Biochemist: The target is a [2Fe-2S] ferredoxin from cyanobacteria: MASSYQVRLYNQAEGIDKTFEVPDATSILETAEEQGMELPYSCRQGICSTCTVKTILQGRGYANEGEVDQSEGSALSEEQIAQGYVLICIAHPLSNCVFETHKEVEVLN

The starting nanobody, numbered sequentially along its chain, is: DVQLQESGGGLVQAGGSLRLSCAASGSGSYIVSMGWWRQAPGKEREFVARIDYERIIDLADSVKGRFTISIDSAENTLALQMNRLKPEDTAVYYCFAVLRRRYWGQGTQVTVSS

Structure prediction before any mutation:
Amino acid sequence: MASSYQVRLYNQAEGIDKTFEVPDATSILETAEEQGMELPYSCRQGICSTCTVKTILQGRGYANEGEVDQSEGSALSEEQIAQGYVLICIAHPLSNCVFETHKEVEVLN
Amino acid sequence: DVQLQESGGGLVQAGGSLRLSCAASGSGSYIVSMGWWRQAPGKEREFVARIDYERIIDLADSVKGRFTISIDSAENTLALQMNRLKPEDTAVYYCFAVLRRRYWGQGTQVTVSS
């Protein structure tokens, strides 16, 4: 039985605040594009960092989820992954998630 | 990759306490989150508790006020203190850790008798 998770994508500067259901077998980016969203991407294979977003924990311990399977990607270091960065072009949700979009600049050298 | 080994399960009377431990090996210090799920016979696995890299703790409503989760980063060991146990807490408890993907332990049985 397939699970789905609620994913919220947020970025005040870009005018983005949208929540939608993502099946756990579908990438977050693909589902967002099906919702008509335009988000940064390039390779779509997890080998570049263009589609990087960052987990938002909603502060105060609320919505502390944000777990994904992004094992298909290699562009982020283990440290960056531990800091909450996610490649949405290949990431699949393992929980409800809240992300701030347009975060590539934070993971560039 | 990460290997997880649970310990501390067992049989306890209702109202009693148990402390579960989970030792993580093979990964180093870059874990996104760790925690526990449980599965009672004939039921789907359900979330119990997690602690993330910011040390923010999330607990399932059914265990709030009774369970406490903690991590000893020096020993890379996760603990779940379970107090005021009820028969409905009877389940196999699985430790998990998330890095690029979610890893599971083999589970430890907790049985709460009345």
């Amino acid at each position: 039985m397939a699970s789905s998770y609620q994913v919220r994508l947020y970025n005040q500067a870009e005018g983005i605040d949208k929540t939608f259901e993502v099946p756990d077998a579908t990438s977050i980016l693909e589902t967002a594009e099906e919702q008509g969203m335009e988000l940064p991407y390039s390779c779509r294979q997890g080998i570049c960092s263009t589609c990087t977003v960052k987990t938002i924990l909603q502060g105060r311990g609320y919505a502390n989820e944000g777990e994904v399977d992004q094992s298909e990607g290699s562009a982020l270091s283990e440290e960056q992954i531990a800091q909450g960065y996610v490649l949405i072009c290949i990431a699949h949700p393992l929980s409800n998630c809240v992300f701030e979009t347009h975060k590539e600049v934070e993971v560039l050298n | 990759d990460v290997q997880l080994q649970e310990s501390g399960g067992g049989l306890v009377q209702a109202g009693g306490s148990l402390r579960l431990s989970c030792a993580a090996s093979g990964s180093g210090s870059y874990i996104v989150s760790m925690g526990w799920w449980r599965q009672a016979p004939g039921k789907e696995r359900e979330f119990v508790a997690r602690i993330d890299y910011e040390r923010i703790i999330d607990l399932a409503d059914s265990v709030k006020g009774r369970f406490t989760i903690s991590i000893d980063s020096a020993e890379n060991t996760l603990a779940l203190q379970m107090n005021r146990l009820k028969p409905e807490d009877t389940a196999v408890y699985y430790c998990f850790a998330v890095l690029r993907r979610r890893y599971w332990g083999q589970g430890t049985q907790v049985t709460v008798s009345s």

Structural biologist: Every structure and every effect on binding here comes from computation rather than experiment.

Biochemist: What does p.Ser27Lys/p.Tyr53Arg do to the nanobody?

Structural biologist: Ser27 in CDR1 grazes target Glu78, while Tyr53 in CDR2 packs on target Ala82 and Gln83 and hydrogen-bonds to the Gln83 backbone. Computed binding goes down sharply, leaving no reliable pose. Arginine may be a poor substitute for a ring against that helix, but either change could be responsible.

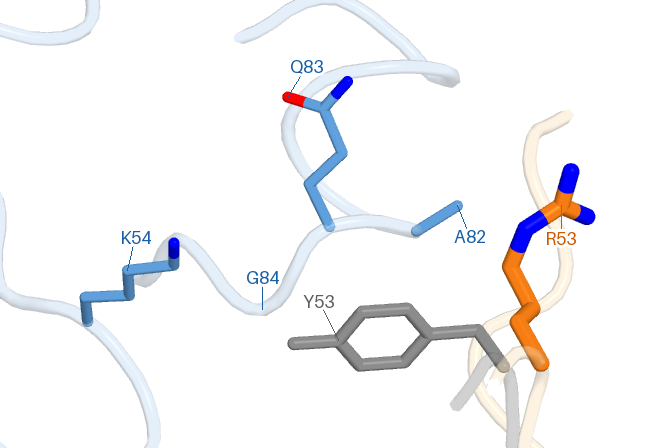
p.Tyr53Arg, overlaid on the earlier pose near target Ala82 and Gln83, with the old side chain gray, the new one orange and target residues blue. The close-ups each come from a single predicted structure, whose polar contacts are dashed; the text goes by what most predictions agree on, which may be fewer bonds.

Biochemist: And p.Ile56Leu/p.Arg100Phe?

Structural biologist: Ile56 in CDR2 brushes target Leu57. Arg100 in CDR3 pairs its backbone with target Gln70 and Ser71, packs on Ser71 and Ile81, and hydrogen-bonds to the backbones of Gly73 and Leu76. Computed binding goes far down, and the nanobody cannot be placed confidently. Phenylalanine's lack of side-chain hydrogen-bond donors is a plausible cause.

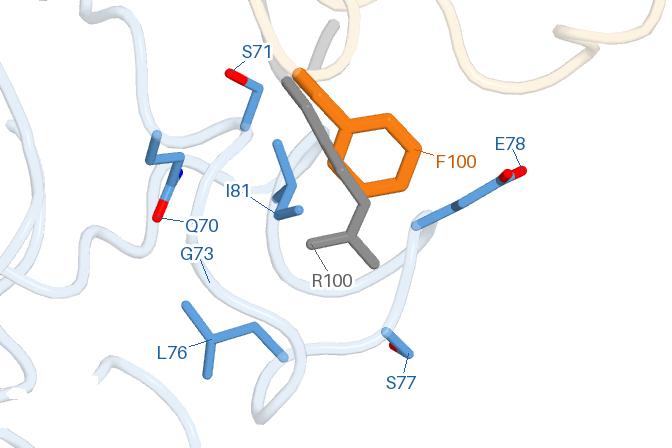
p.Arg100Phe beside target Ser71, Gly73, Leu76 and Ile81.

Biochemist: What about p.Phe96Tyr?

Structural biologist: Phe96 in CDR3 only just reaches target Glu67. Computed binding goes up, making this the reference. Tyr96 packs on Glu67 and hydrogen-bonds to it, presumably because its hydroxyl suits the carboxylate. Meanwhile, nanobody Arg102 loses its salt bridge to Glu67 and its hydrogen bond to the target's Leu94 backbone.

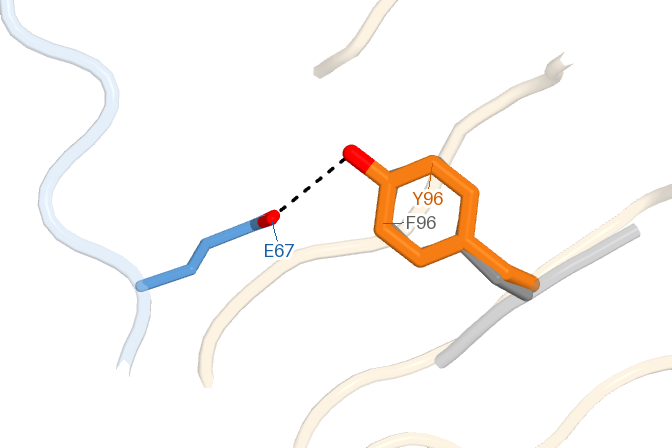
p.Phe96Tyr beside target Glu67.

Biochemist: How does p.Arg100Met/p.Arg102Lys compare with that reference?

Structural biologist: Arg100 holds the target's Gln70–Leu76 loop, and Arg102, also in CDR3, rests on target Leu94. Computed binding goes down steeply, with no dependable pose. Methionine keeps a long chain but lacks the guanidinium group, which may be what the loop needs, though Lys102 could contribute.

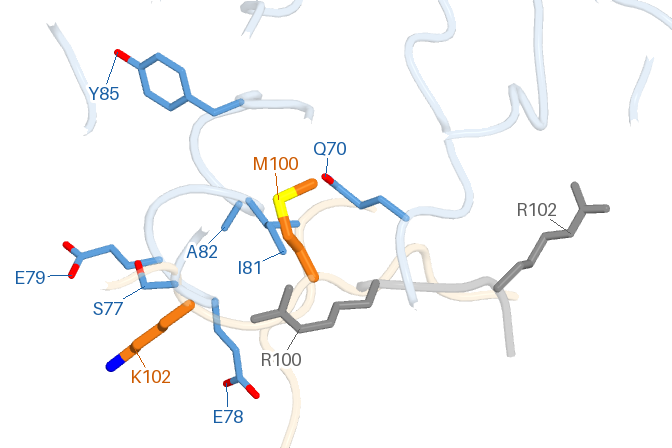
p.Arg100Met/p.Arg102Lys overlaid on the earlier pose near target Gln70, Glu78 and Ile81.

Biochemist: Then p.Arg100Tyr/p.Arg101Gln?

Structural biologist: Arg100 grips that same loop, and neighboring Arg101 lies against target Ser71. There is a large drop in computed binding, and no trustworthy complex forms. One tyrosine hydroxyl probably cannot replace arginine's spread of donors, and both changes remove positive charge near an acidic surface.

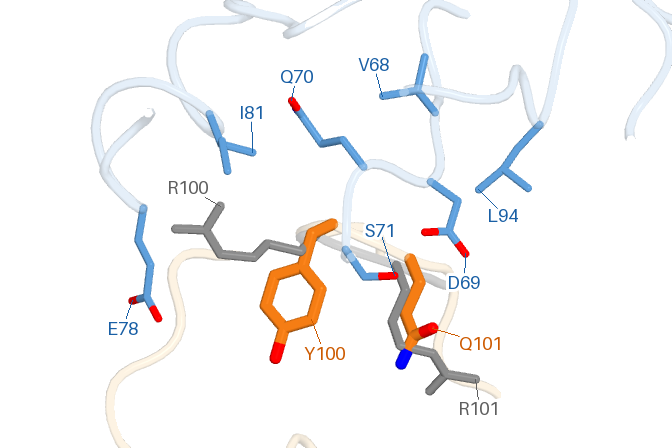
p.Arg100Tyr/p.Arg101Gln overlaid on the earlier pose near target Asp69, Gln70 and Ser71.

Biochemist: What happens with p.Asp52Asn/p.Arg102Tyr?

Structural biologist: Asp52 in CDR2 skims target Leu57, and Arg102 packs on target Leu94. Computed binding goes down a long way, and the placement is uncertain. Arg102's charge may matter near target Glu67 even without a salt bridge, but this step cannot separate the changes.

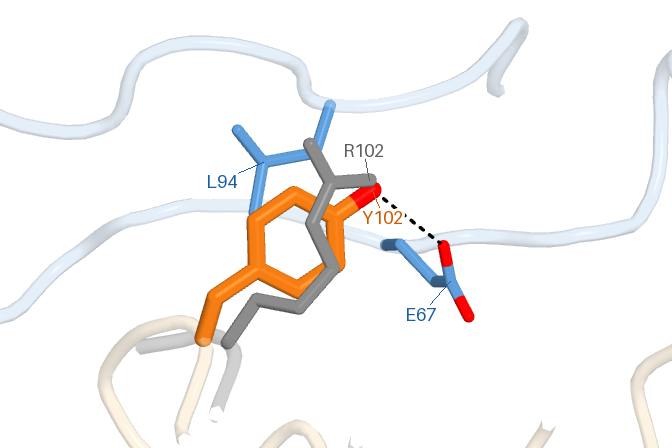
p.Arg102Tyr beside target Glu67 and Leu94.

Biochemist: And p.Val32Thr/p.Arg100Lys?

Structural biologist: Val32 in CDR1 and the loop-binding Arg100 both pack on target Ile81. Again computed binding goes far down, without a credible pose. Lysine retains the charge, so arginine's shape and donors may be what counts, although threonine also puts a polar group beside Ile81.

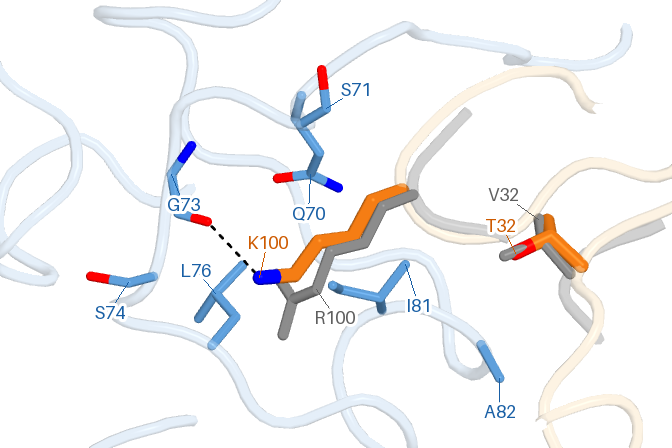
p.Val32Thr/p.Arg100Lys beside target Ser71, Gly73, Leu76 and Ile81.

Biochemist: What comes of p.Asp52Asn/p.Tyr53Phe?

Structural biologist: Asp52 has little contact with target Leu57, while Tyr53 lies on target Ala82 and Gln83, bonding to the latter's backbone. Computed binding goes up, and this becomes the reference. Asn52 stays peripheral. Phe53 gives up the hydrogen bond but extends its packing to target Leu57 and Gly84, and Arg100 gains a salt bridge to target Glu78. Broader nonpolar contact or one less negative charge could explain it. Asn52 being tolerated here also points to Tyr102 as the earlier problem.

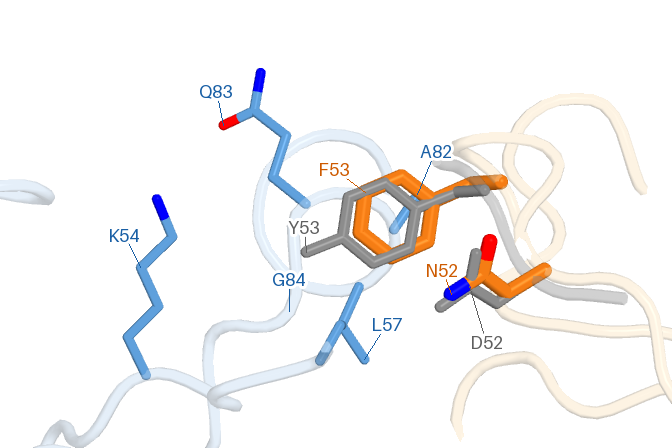
p.Asp52Asn/p.Tyr53Phe beside target Leu57, Ala82, Gln83 and Gly84.

Biochemist: How does p.Tyr30Arg/p.Val98Tyr fare?

Structural biologist: Tyr30 in CDR1 covers the target helix at Glu78, Glu79 and Ala82, and Val98 in CDR3 packs on target Glu67. Computed binding goes down. Arg30 hardly reaches the helix, while Tyr98 keeps the Glu67 packing and hydrogen-bonds to the target's Val68 backbone. The pose shifts and Phe53 leaves target Leu57 and Gln83, which may outweigh new bonds elsewhere.

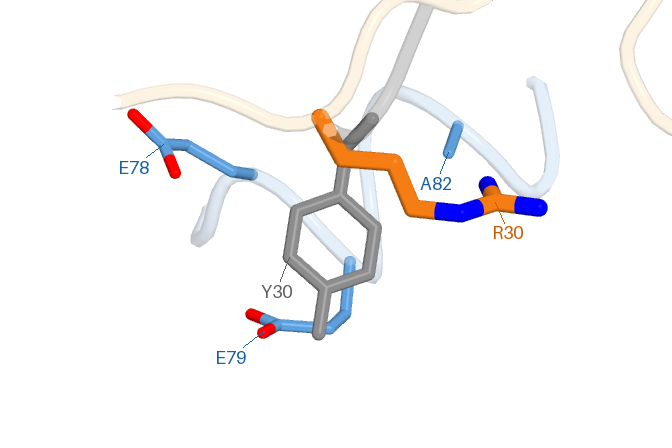
p.Tyr30Arg beside target Glu78, Glu79 and Ala82.

Biochemist: And p.Arg101Lys alone?

Structural biologist: Arg101 rests on target Ser71. Computed binding is essentially unchanged, so the reference stays. Lys101 packs on target Asp69 as well as Ser71, while Arg100 loses its Glu78 salt bridge. Either long, positive side chain seems acceptable here.

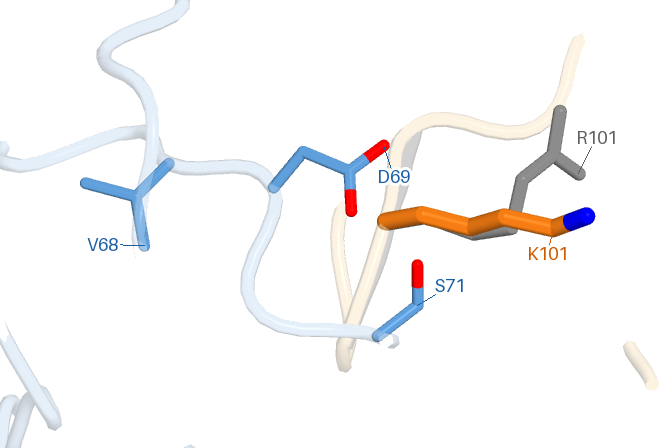
p.Arg101Lys beside target Asp69 and Ser71.

Biochemist: What about p.Val98Phe/p.Arg102Leu?

Structural biologist: Val98 sits against target Glu67, and Arg102 against target Leu94. Computed binding goes down heavily, and no pose is convincing. A ring may crowd Glu67 while leucine removes a nearby positive charge, but their shares are unknown.

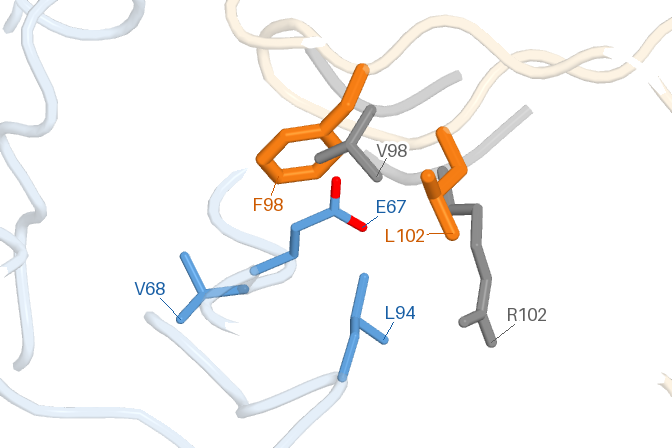
p.Val98Phe/p.Arg102Leu beside target Glu67, Val68 and Leu94.

Biochemist: And p.Tyr30Arg/p.Leu99Trp?

Structural biologist: Tyr30 lies along the target helix, and Leu99 in CDR3 lightly contacts target Val68 and Ile81. The pair sends computed binding down. Arg30 forms a salt bridge to target Glu79 and packs on Ala82, Trp99 packs on Glu78, and Arg100 loses its bridge to Glu78. The contacts do not clearly explain the decline, though both variants carrying Arg30 fall behind.

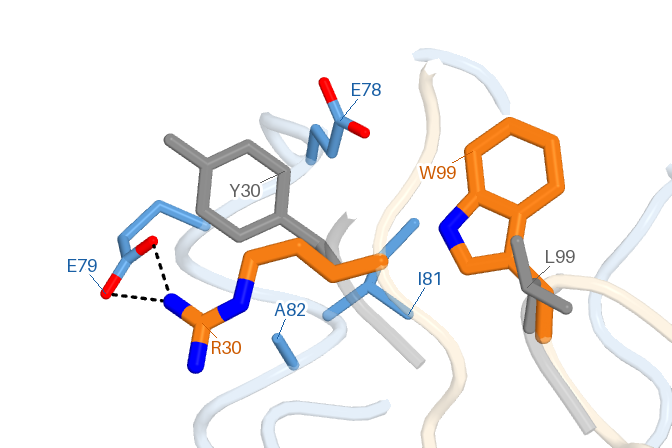
p.Tyr30Arg/p.Leu99Trp beside target Glu78, Glu79, Ile81 and Ala82.

Biochemist: What does p.Ile31Tyr/p.Tyr96Phe do?

Structural biologist: Ile31 in CDR1 grazes target Ala82, and Tyr96 packs on and hydrogen-bonds to target Glu67. Computed binding holds about level. Tyr31 remains marginal and Phe96 loses the hydrogen bond, but Arg102 regains its Glu67 salt bridge and Leu99 packs on target Glu78 and Ile81. These may compensate, suggesting that Glu67 can take different partners. The reference keeps Tyr96.

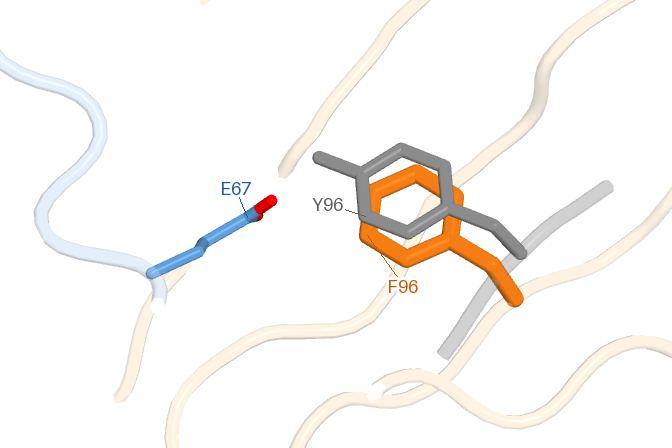
p.Tyr96Phe beside target Glu67.

Biochemist: How about p.Tyr30Pro/p.Glu54Arg?

Structural biologist: Tyr30 spans target Glu78, Glu79 and Ala82, and Glu54 in CDR2 packs on target Leu57. Computed binding hardly moves, and neither change is kept. Pro30 retains only Ala82, while Arg54 still packs on Leu57 but approaches the like-charged target Lys54. Tyr30's ring therefore looks dispensable, at least in this pairing.

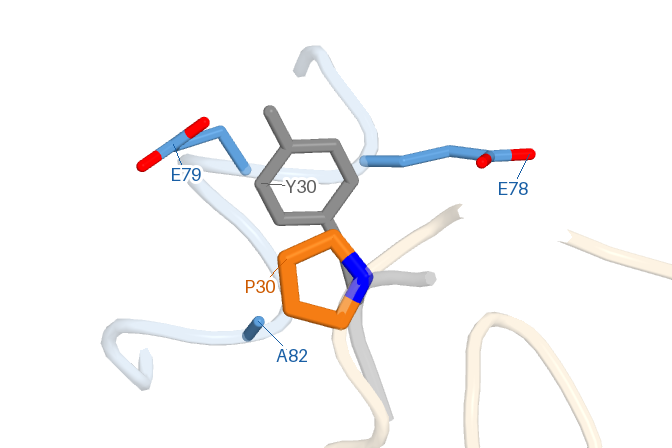
p.Tyr30Pro beside target Glu78, Glu79 and Ala82.

Biochemist: And p.Ser33Tyr/p.Glu54Phe?

Structural biologist: Ser33 in CDR1 hydrogen-bonds to target Glu67, and Glu54 leans on target Leu57. Computed binding stays much the same, as does the reference. Tyr33 packs on Glu67 and bonds to the target's Glu65 backbone, and Phe54 packs on target Gln83. However, Phe53 loses Leu57 and Gln83, and nanobody Arg50 stops packing on Glu67, so gains and losses probably cancel.

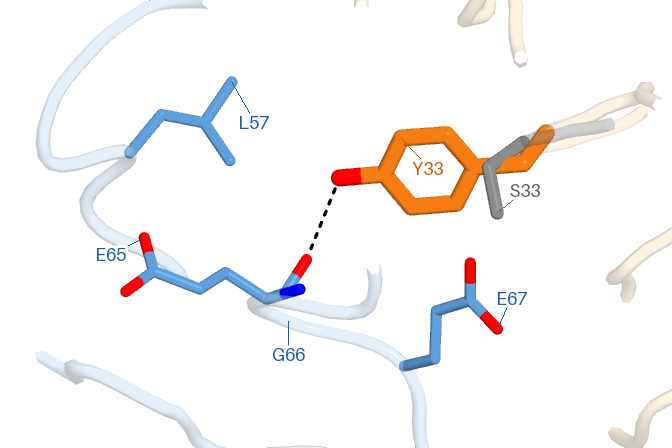
p.Ser33Tyr beside target Glu65, Gly66 and Glu67.

Biochemist: What happens with p.Ile31Met/p.Val32Tyr?

Structural biologist: Ile31 brushes target Ala82, and Val32 packs on target Ile81. Computed binding goes up, giving a new reference. Met31 stays marginal, but Tyr32 hydrogen-bonds to the backbones of target Glu65 and Gly66 and packs on Gly66, Glu67, Ala82 and Gly84. Ser27 and Leu99 also engage target Glu78, while Arg100 loses its bonds to Gly73 and Glu78. Tyr32 bridging loop and helix is the likeliest explanation, though it is never tested alone.

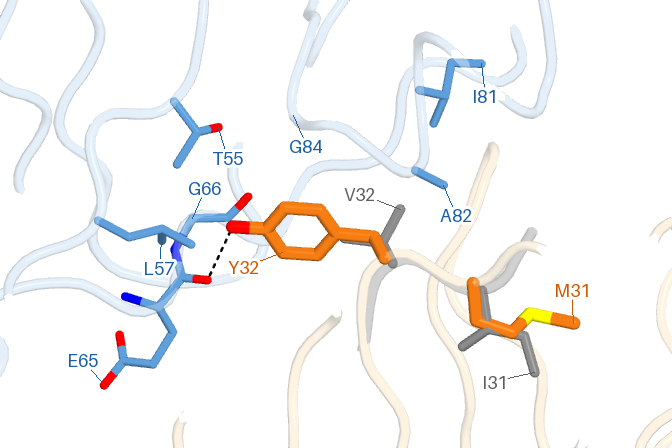
p.Ile31Met/p.Val32Tyr beside target Glu65, Gly66, Ala82 and Gly84.

Biochemist: Which design comes out best overall?

Structural biologist: That one, carrying p.Ile31Met/p.Val32Tyr/p.Asp52Asn/p.Tyr53Phe/p.Phe96Tyr. Its computed binding is far above the starting design's, and its interface is confidently modelled. Its sequence is: DVQLQESGGGLVQAGGSLRLSCAASGSGSYMYSMGWWRQAPGKEREFVARINFERIIDLADSVKGRFTISIDSAENTLALQMNRLKPEDTAVYYCYAVLRRRYWGQGTQVTVSS

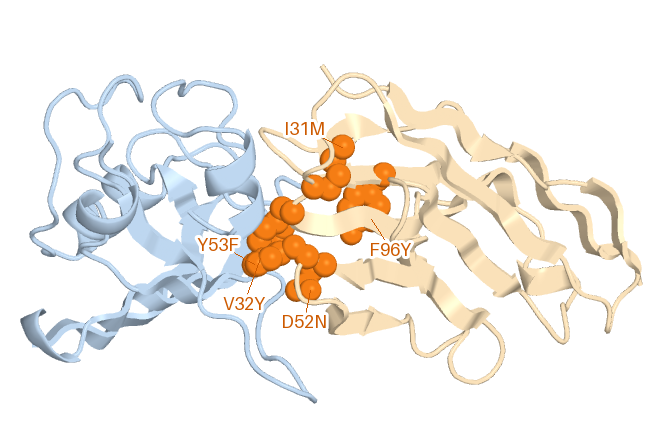
The final complex, with the target pale blue, the nanobody pale orange and side chains that differ from the start shown as orange spheres.

Biochemist: So what does this target want from a binder?

Structural biologist: The predictions favor polar partners for its acidic loops and aromatic packing beside its helix. Target Glu67 is a hub, met by hydroxyls from nanobody Ser33 and Tyr96, a salt bridge from Arg50 and packing from Val98. Tyrosine at nanobody position 32 reaches the loop backbone at target Glu65 and Gly66, while phenylalanine at 53 covers target Leu57, Ala82 and Gln83.

They also favor arginine at nanobody position 100, against the target's Gln70–Leu76 loop, and at 102, beside target Leu94. Every variant replacing either loses a reliable pose, even with lysine, although each carries a second change. Position 101 accepts lysine, and positions 31 and 54 appear permissive.

With the same caution about paired changes, the predictions argue against arginine at 30 or 53 and large rings at 98 or 99. Adding positive charge is not enough, even on this acidic target, and a new contact may gain nothing if it displaces an existing one.